The target was a YceI family protein from Paracoccaceae, possibly a single domain of the full protein. The site lay mostly on its β-strands, where hydrophobic side chains sat among polar and charged ones.

Target sequence: MIRAIPTILAFMAVPLAAYAEPQAYRIDTSHSQAVFSFNHHGFSQVSGILTGISGTILFDRDAPEASSVTAAIPLASLTTGHEDQDRDILSPDFLGAEKAPEVTFRSSSIEVVGIDRALIGGELSLNGITKQVVLDTVLRKDGVSMKGTPTLGLEATTTLLRSDFGAGRSAPDNSDMIEVRLSIEAAQAGQQ

The starting design was a 92-residue minibinder: MARRRRFTYKDLLEMLEGATSEQREAAKEAYRKARREAREEAEARGGGRPARSALRADDDFDQDEFIARLKAVLEGLGIDTSALDQPEFRRR

Predicted complex (target, then binder):
Amino acid sequence: MIRAIPTILAFMAVPLAAYAEPQAYRIDTSHSQAVFSFNHHGFSQVSGILTGISGTILFDRDAPEASSVTAAIPLASLTTGHEDQDRDILSPDFLGAEKAPEVTFRSSSIEVVGIDRALIGGELSLNGITKQVVLDTVLRKDGVSMKGTPTLGLEATTTLLRSDFGAGRSAPDNSDMIEVRLSIEAAQAGQQ
Amino acid sequence: MARRRRFTYKDLLEMLEGATSEQREAAKEAYRKARREAREEAEARGGGRPARSALRADDDFDQDEFIARLKAVLEGLGIDTSALDQPEFRRR
């Protein structure tokens, strides 16, 4: 019987105390974006980019399902590369940006579903209406930036129904489904 | 012969085209609840030994149990569940 390991257990117990607190990461607006797409009349998929994503990730590395996310995206950041199309997409018939200029998200659940992969359930507010969505999220990197700051790289995908948000006019000519891909960097928030 | 694939949130939303807003929100909640319950049932059958939560894969997820739970709720909501019977999602 080996009884020579009580010191190792005590040493490991000290690091385990860090499991009790999630760490805050602030979304880096300059390196975070959303790409969306929808079908235009059956002829093509129209894509656009949204930037200026802000928010906070409370990340519990040792209990990821206890983590949380809040985020906001200004719709004014939208571009498809064509101004008339951007105006149409931001119109009341589509995203309704005039009435509600930001898209917001607040997580309510996180389910780990694979190595570095989770389903994040939560509430999305768009066009002044709040509905449940699920983000299929991959943690691409949990590392340290060149400046020495702990930094997360995340990707997520989801699908939105415009009709969920009172923005389903022109469906099915322009698809009700909007495919969304998020690319997020977030740096650990320093205490200042 | 054909490998089955996981039923996704997008697959759920495809079933909900034409559903009312109330039906859609209830179905999204059913999706999350059915996933949680199927996972909890699989863990109970595995003898209760916890895996490391940060590294646990979804390998033990019982999709047949998940689909059965989801289907029961969606039928109660009046949603057509025929898509859940497709062989691409079911064990042979």
């Amino acid at each position: 019987m080996i009884r020579a390991i009580p010191t190792i257990l005590a040493f490991m117990a000290v690091p385990l105390a860090a499991y009790a607190e999630p760490q805050a990461y602030r979304i880096d607006t300059s390196h975070s974006q959303a790409v969306f797409s929808f079908n235009h009349h059956g002829f093509s998929q129209v894509s656009g980019i949204l930037t200026g994503i802000s928010g906070t990730i409370l990340f519990d590395r040792d209990a990821p399902e206890a983590s949380s996310v809040t985020a906001a995206i200004p719709l004014a950041s939208l571009t498809t590369g064509h101004e008339d199309q951007d105006r149409d997409i931001l119109s009341p018939d589509f995203l309704g940006a005039e009435k509600a200029p930001e898209v917001t998200f607040r997580s309510s659940s996180i389910e780990v579903v694979g190595i570095d992969r989770a389903l994040i359930g939560g509430e999305l507010s768009l066009n002044g209406i709040t509905k449940q969505v699920v983000l299929d999220t991959v943690l691409r990197k949990d590392g340290v930036s060149m400046k020495g700051t702990p930094t997360l790289g995340l990707e997520a995908t989801t699908t939105l129904l415009r009709s969920d948000f009172g923005a389903g006019r022109s469906a099915p000519d322009n698809s009700d489904m909007i495919e969304v891909r998020l690319s997020i960097e977030a740096a650990q928030a320093g205490q200042q | 012969m054909a490998r089955r694939r996981r039923f996704t949130y997008k697959d759920l939303l495809e079933m909900l085209e034409g559903a009312t807003s109330e039906q859609r929100e209830a179905a999204k909640e059913a999706y999350r609840k059915a996933r949680r319950e199927a996972r909890e049932e699989a863990e109970a059958r595995g003898g209760g030994r916890p895996a490391r939560s940060a590294l646990r894969a979804d390998d033990d997820f019982d999709q047949d149990e998940f689909i059965a739970r989801l289907k029961a709720v969606l039928e109660g909501l009046g949603i057509d569940t025929s898509a859940l019977d497709q062989p691409e999602f079911r064990r042979r």

Binder helix 1 lay against target V133, V134, T159, L161 and M177, while helix 2 reached from target D164 and K131 across to E111. Every structure, and every gain or loss described here, was computed rather than measured.

## Round 1: L13F and E14K

With L13F and E14K in place, the binder was predicted to fall far short of the running best, which was the starting design. In helix 1, L13 had rested on target T159 and L161, and E14 on M177. The variant had no reliable pose, so its contacts could not be read. A rigid ring may have fitted poorly where leucine sat, though the charge reversal could also have been responsible.

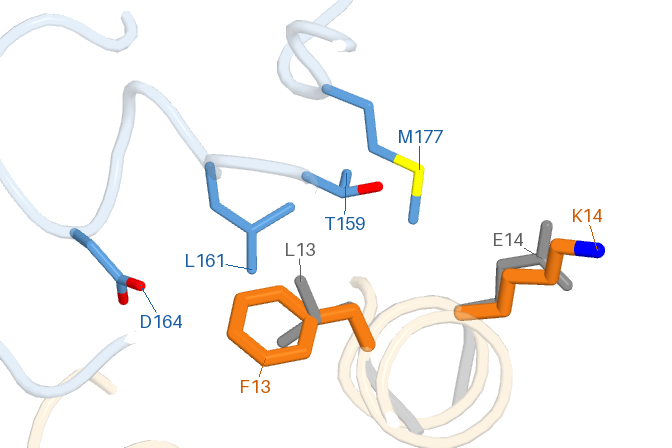
L13F and E14K near target T159, L161 and M177, with old side chains in gray, new ones in orange and target residues in blue. Each close-up shows one of several predicted models, with close polar atoms joined by dashes; only those that persist from model to model count as bonds in the text.

## Round 2: E25S and E29R

E25S and E29R seemed to diminish predicted affinity sharply. In helix 2, E25 had lain against target K131 and Q132 and hydrogen-bonded with Q132, whereas E29 only grazed Q132. No dependable placement emerged. Serine gave up both reach and a negative charge beside K131, a plausible cost that could not be separated from that of the added arginine.

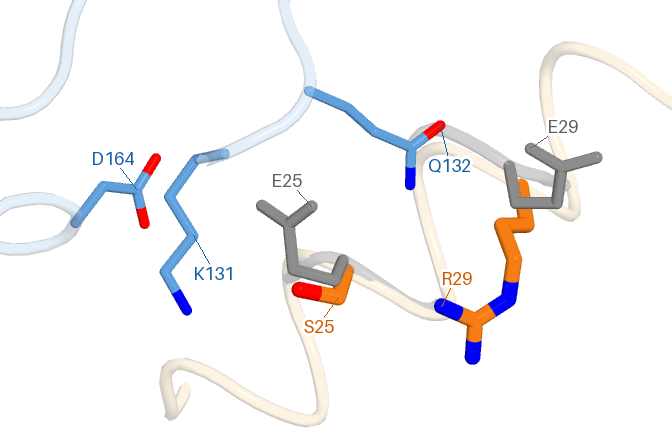
E25S and E29R beside target K131, Q132 and D164.

## Round 3: E17K and R24N

Relative to the running best, E17K and R24N made a much poorer predicted binder. E17 had only brushed target M177, but R24, in helix 2, had formed a hydrogen bond to S163 and a salt bridge with D164. The variant's position was uncertain. Short, neutral asparagine could not replace that salt bridge, making it the likelier culprit.

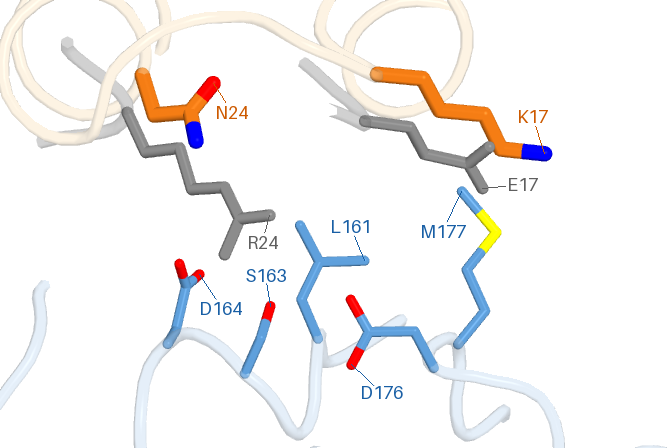
R24N and E17K near target S163, D164, D176 and M177.

## Round 4: Y9F and K10V

Carrying Y9F and K10V, the binder was expected to underperform the running best badly. In helix 1, Y9 had covered target V133 and V134, and K10 had paired with E179. The changes removed a hydroxyl and a positive charge together, and without a credible pose it was unclear which mattered more.

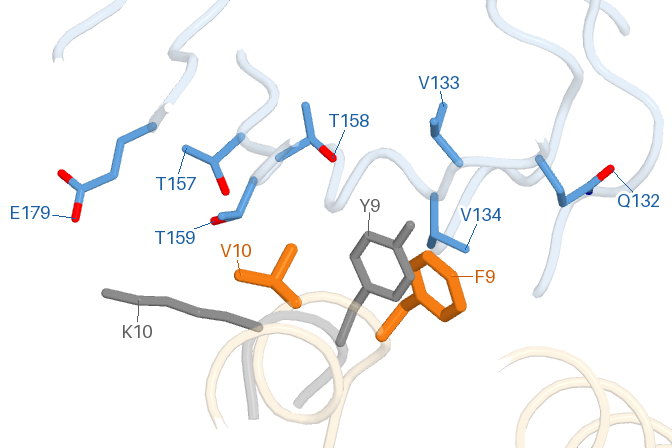
Y9F and K10V near target V133, V134, T159 and E179.

## Round 5: E29R and D58S

E29R and D58S appeared to weaken modelled binding greatly. Loop residue D58 had touched target V113 and shared a backbone hydrogen bond with it, while E29 was peripheral. The variant found no convincing position. Serine could in principle keep a backbone bond, so the old contacts offered little explanation.

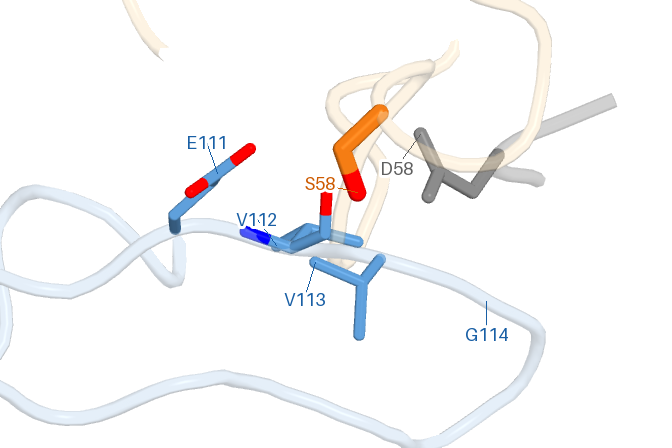
D58S beside target V112, V113 and G114.

## Round 6: R24M and K28A

Against the running best, R24M and K28A gave a far weaker binder in the prediction. R24 and K28, a turn apart on helix 2, had both formed salt bridges with target D164, and K28 had also bonded to the Q132 backbone. The pose became unreliable, probably because neutral side chains left D164 without its charged partners.

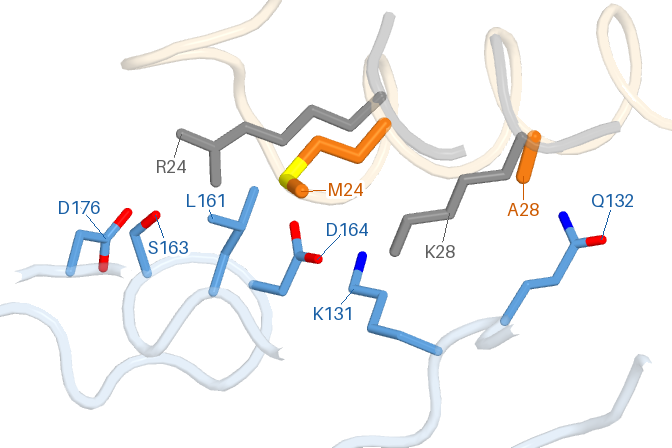
R24M and K28A near target Q132, S163 and D164.

## Round 7: K10L and S53F

With K10L and S53F, the binder was predicted to trail the running best by a wide margin, and it could not be placed with confidence. Leucine, like valine earlier, could not form K10's salt bridge with target E179. Loop residue S53 had scarcely met V112, and a large ring there may have brought its own difficulty.

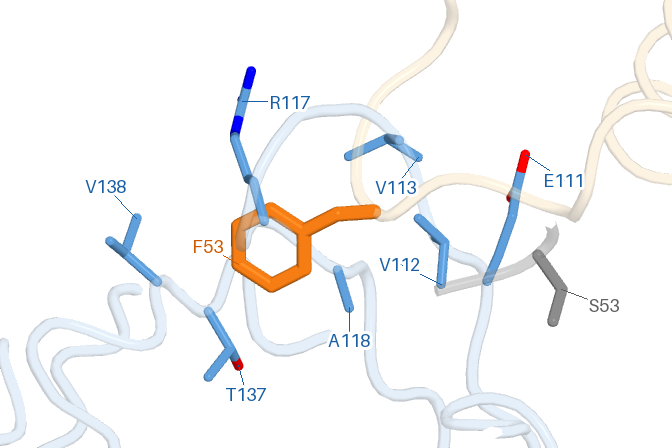
S53F near target V112, V113 and R117.

## Round 8: L13G and R39A

L13G and R39A seemed to cut computed affinity severely, leaving no trustworthy pose. Glycine removed the side chain that had rested on target T159 and L161, and it also tends to destabilize helices. Alanine removed the salt bridge from R39, in helix 2, to target E111. Either loss could have been enough.

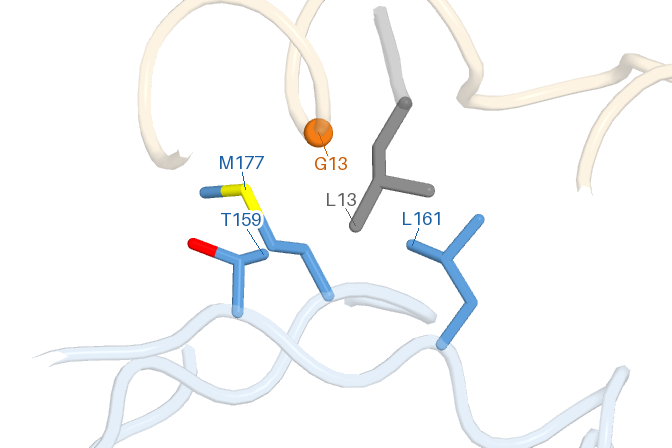
L13G beside target T159, L161 and M177.

## Round 9: R35N and D58K

Compared with the running best, R35N and D58K made a much worse predicted binder. R35, in helix 2, had lain across target E111 and L119 and formed a salt bridge with E111, while D58 had met V113. The new arrangement was unresolved. Asparagine may have been too small and polar to cover L119, but the loop's charge was reversed at the same time.

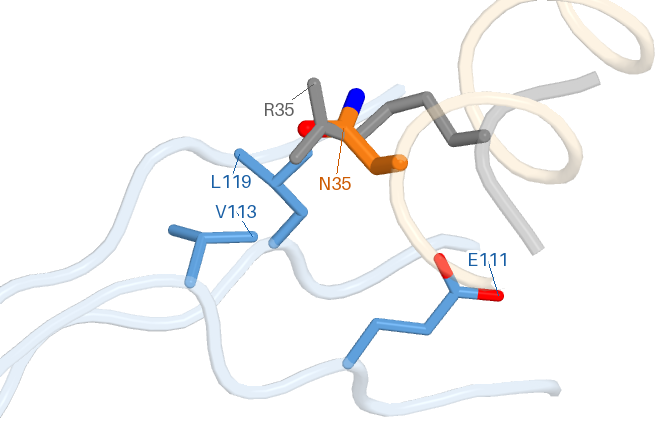
R35N beside target E111, V113 and L119.

## Round 10: E25N and S53W

With E25N and S53W in place, the binder was expected to lag far behind the running best. Asparagine could still form hydrogen bonds but lacked the charge E25 had held near target K131. Tryptophan added bulk to the loop near V112. No firm pose was available to distinguish these effects.

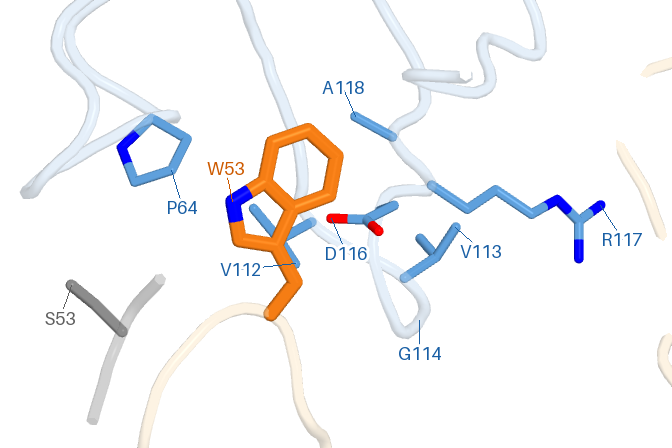
S53W near target V112, V113 and R117.

## Round 11: Y9W and E25D

Y9W and E25D seemed to enhance predicted affinity. W9 kept tyrosine's contact with target V133 and V134, extended it to Q132, and hydrogen-bonded to the T159 backbone. A broad ring with an NH donor plausibly suited this strand surface, which offered both hydrophobic side chains and backbone partners.

D25 gave up glutamate's bonds to Q132 but formed a salt bridge with K131, and it no longer sat close to the like charge of D164. Elsewhere, binder K10 gained contact with T159 and M177, and L13 with L160, while K28 stopped leaning on Q132 and R35 on E111. Neither change could be credited alone, and both were carried forward.

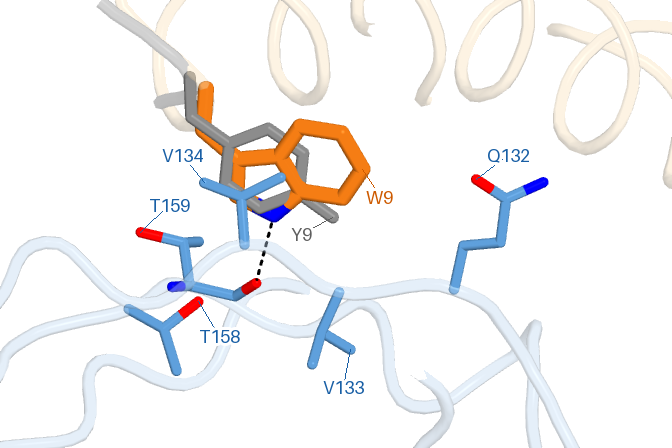
Y9W against target Q132, V133, V134 and T159.

## Round 12: T8S and L13M

Relative to the new running best, T8S and L13M made a better predicted binder. Loop position 8 had no lasting target contact before or after. M13 stayed on target T159 and L161 but lost L160, and binder K28 settled back against Q132. Flexible methionine may have fitted more comfortably, although the contacts did not clearly explain the gain. Both changes were kept.

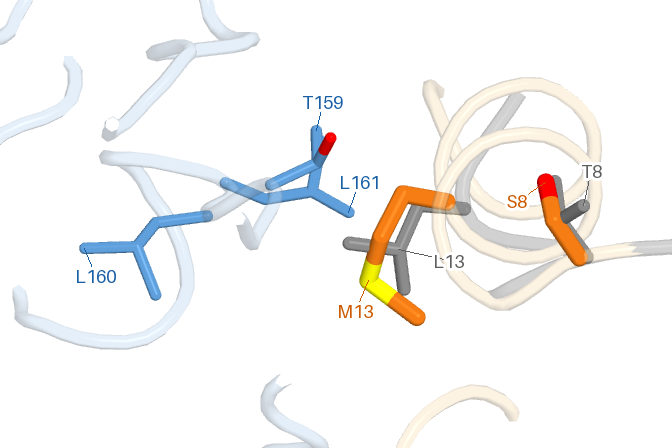
L13M and T8S, with target T159, L160 and L161.

## Round 13: D25L and E29R

With D25L and E29R, the binder was predicted to do far worse than the running best, and its pose was undetermined. Leucine removed D25's salt bridge with target K131, and arginine replaced E29, which by then hydrogen-bonded to Q132. Every neutral residue tried at 25 had fared badly, suggesting a need for an acid, though each came with a second change.

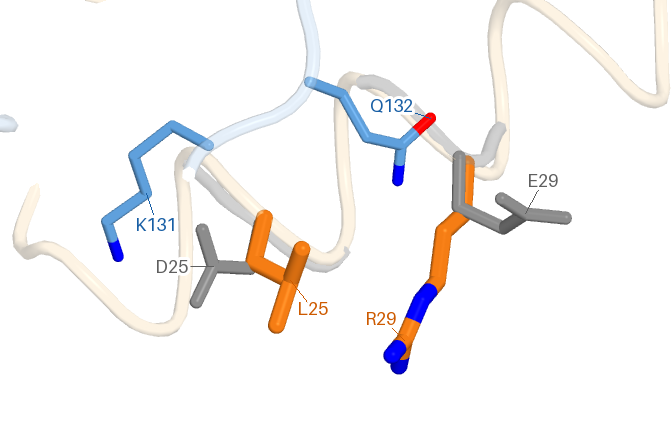
E29R and D25L beside target K131 and Q132.

## Round 14: W9Q and F61W

W9Q and F61W appeared to lower modelled affinity steeply. Q9 kept the bond to the target T159 backbone, bonded to T158 and lay against both, but lost Q132, V133 and V134. Loop residue F61 had skimmed E111, and W61 made no stable contact. The binder shifted: E17 met target L161, Y31 met L119 and R32 met E111, while K28 and E29 lost contacts with Q132 and R32 lost a bond to S108. Hydrogen bonding at position 9 apparently could not replace covering the valines.

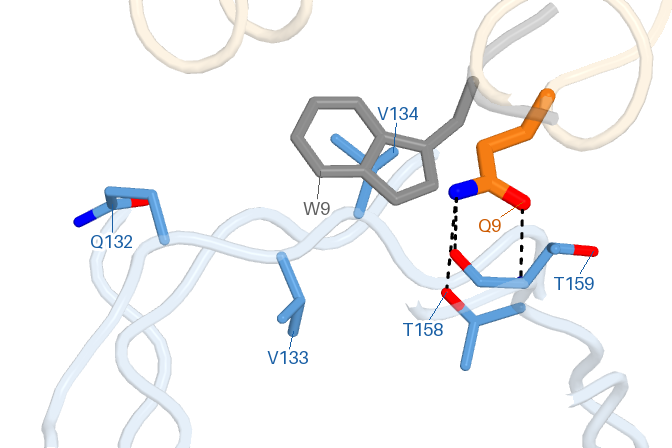
W9Q near target V133, V134, T158 and T159.

## Round 15: W9V and R24K

Measured against the running best in prediction only, W9V and R24K made a far poorer binder, with no settled pose. Valine had neither tryptophan's breadth over target V133 and V134 nor its donor for the T159 backbone. Lysine kept the charge R24 had offered D164 but lacked arginine's broad bonding group, so even this conservative change could have contributed.

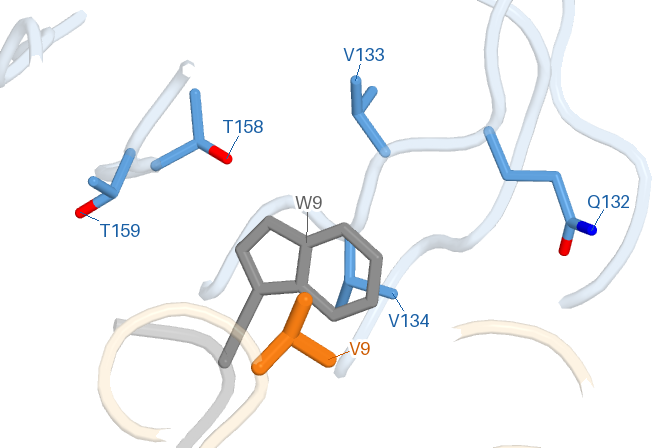
W9V near target Q132, V133, V134 and T159.

## Round 16: A34L and R35F

With A34L and R35F in place, the binder was predicted to outbind the running best. Position 34, in helix 2, made no persistent target contact as either residue. F35 surrendered arginine's salt bridge with target E111 but lay across E111, V113 and L119. Binder R36 also came against E111, while E29 lost its bond to Q132. The ring probably suited this largely hydrophobic patch, especially with R39 still there to pair with E111, though L34 may also have helped the helix. Both changes were carried forward.

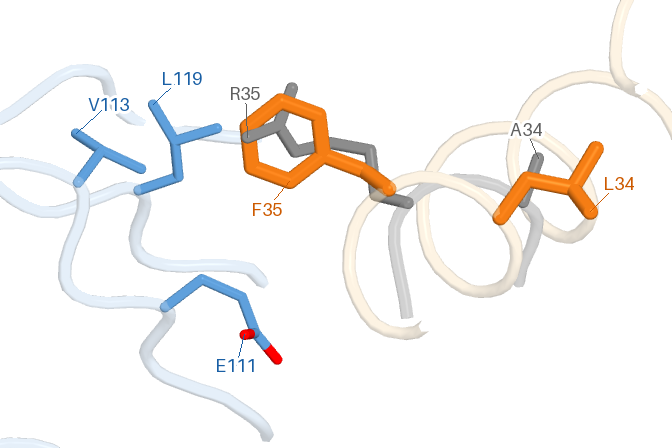
R35F and A34L, with target E111, V113 and L119.

## Round 17: M13Q and E29L

M13Q and E29L seemed to reduce predicted affinity drastically, and the binder had no clear placement. Glutamine resembled methionine in length but brought a polar amide to target T159 and L161, where it may have been costly to bury. E29 had only marginal contact with Q132, although leucine there could not be cleared of blame.

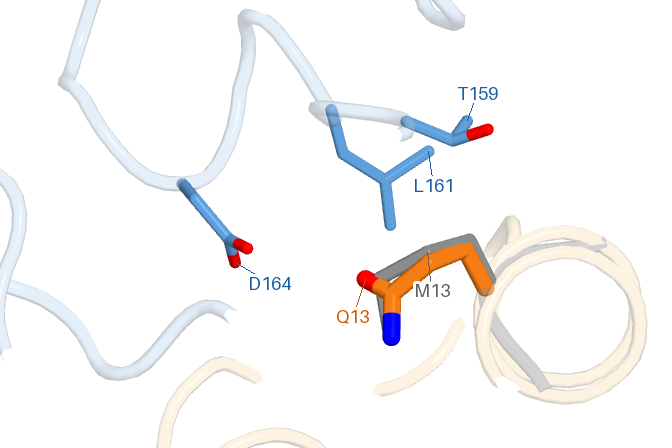
M13Q near target T159, L161 and D164.

## Round 18: E14L and R24I

Relative to the running best, E14L and R24I made a much weaker modelled binder. E14 had rested on target M177. R24 by then lay on L161, hydrogen-bonded to S163 and formed salt bridges with D164 and D176. Isoleucine could supply none of those polar interactions, which probably helped explain why no reliable pose was found.

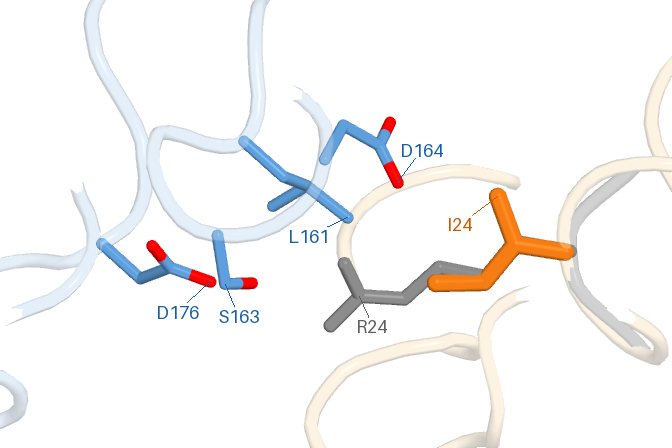
R24I near target L161, S163, D164 and D176.

## What the predictions favored

The best design overall came from round 16 and carried T8S, Y9W, L13M, E25D, A34L and R35F. It was predicted to bind far better than the start, with a confidently modelled interface.

Final sequence: MARRRRFSWKDLMEMLEGATSEQRDAAKEAYRKLFREAREEAEARGGGRPARSALRADDDFDQDEFIARLKAVLEGLGIDTSALDQPEFRRR

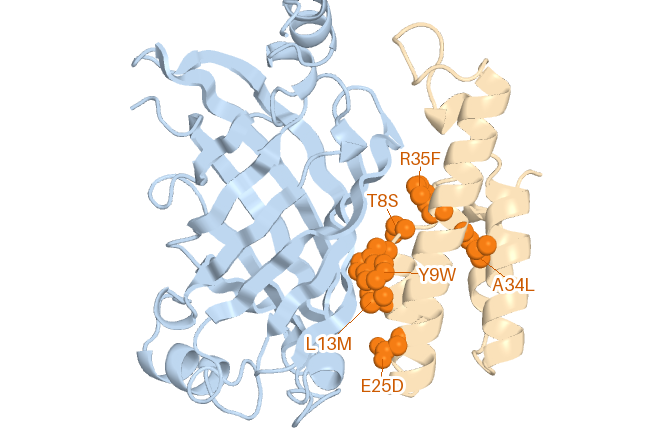
The whole final complex, with the target in pale blue, the binder in pale orange and side chains that differ from the start as orange spheres.

Because changes always came in pairs, preferences at single positions remained inferences. The predictions favored three hydrophobic anchors on the binder: a large aromatic with a hydrogen-bond donor at 9, over target V133 and V134; a flexible aliphatic side chain at 13, on T159 and L161; and an aromatic ring at 35, over V113 and L119.

Around these, they favored complementary charges: binder K10 with target E179, R24 with D164 and D176, D25 with K131, K28 with D164, and R39 with E65 and E111. Binder R32, never varied, bonded to target S108, S109 and Q132.

The predictions argued against replacing R24, neutralizing 10, 25 or 28, shrinking the side chain at 9, or putting glycine, glutamine or phenylalanine at 13. Variants with arginine at 29 or bulky rings at 53 also fared poorly. The one salt bridge given up in an improved design, at 35, was exchanged for broader hydrophobic contact while another arginine still served the same target acid.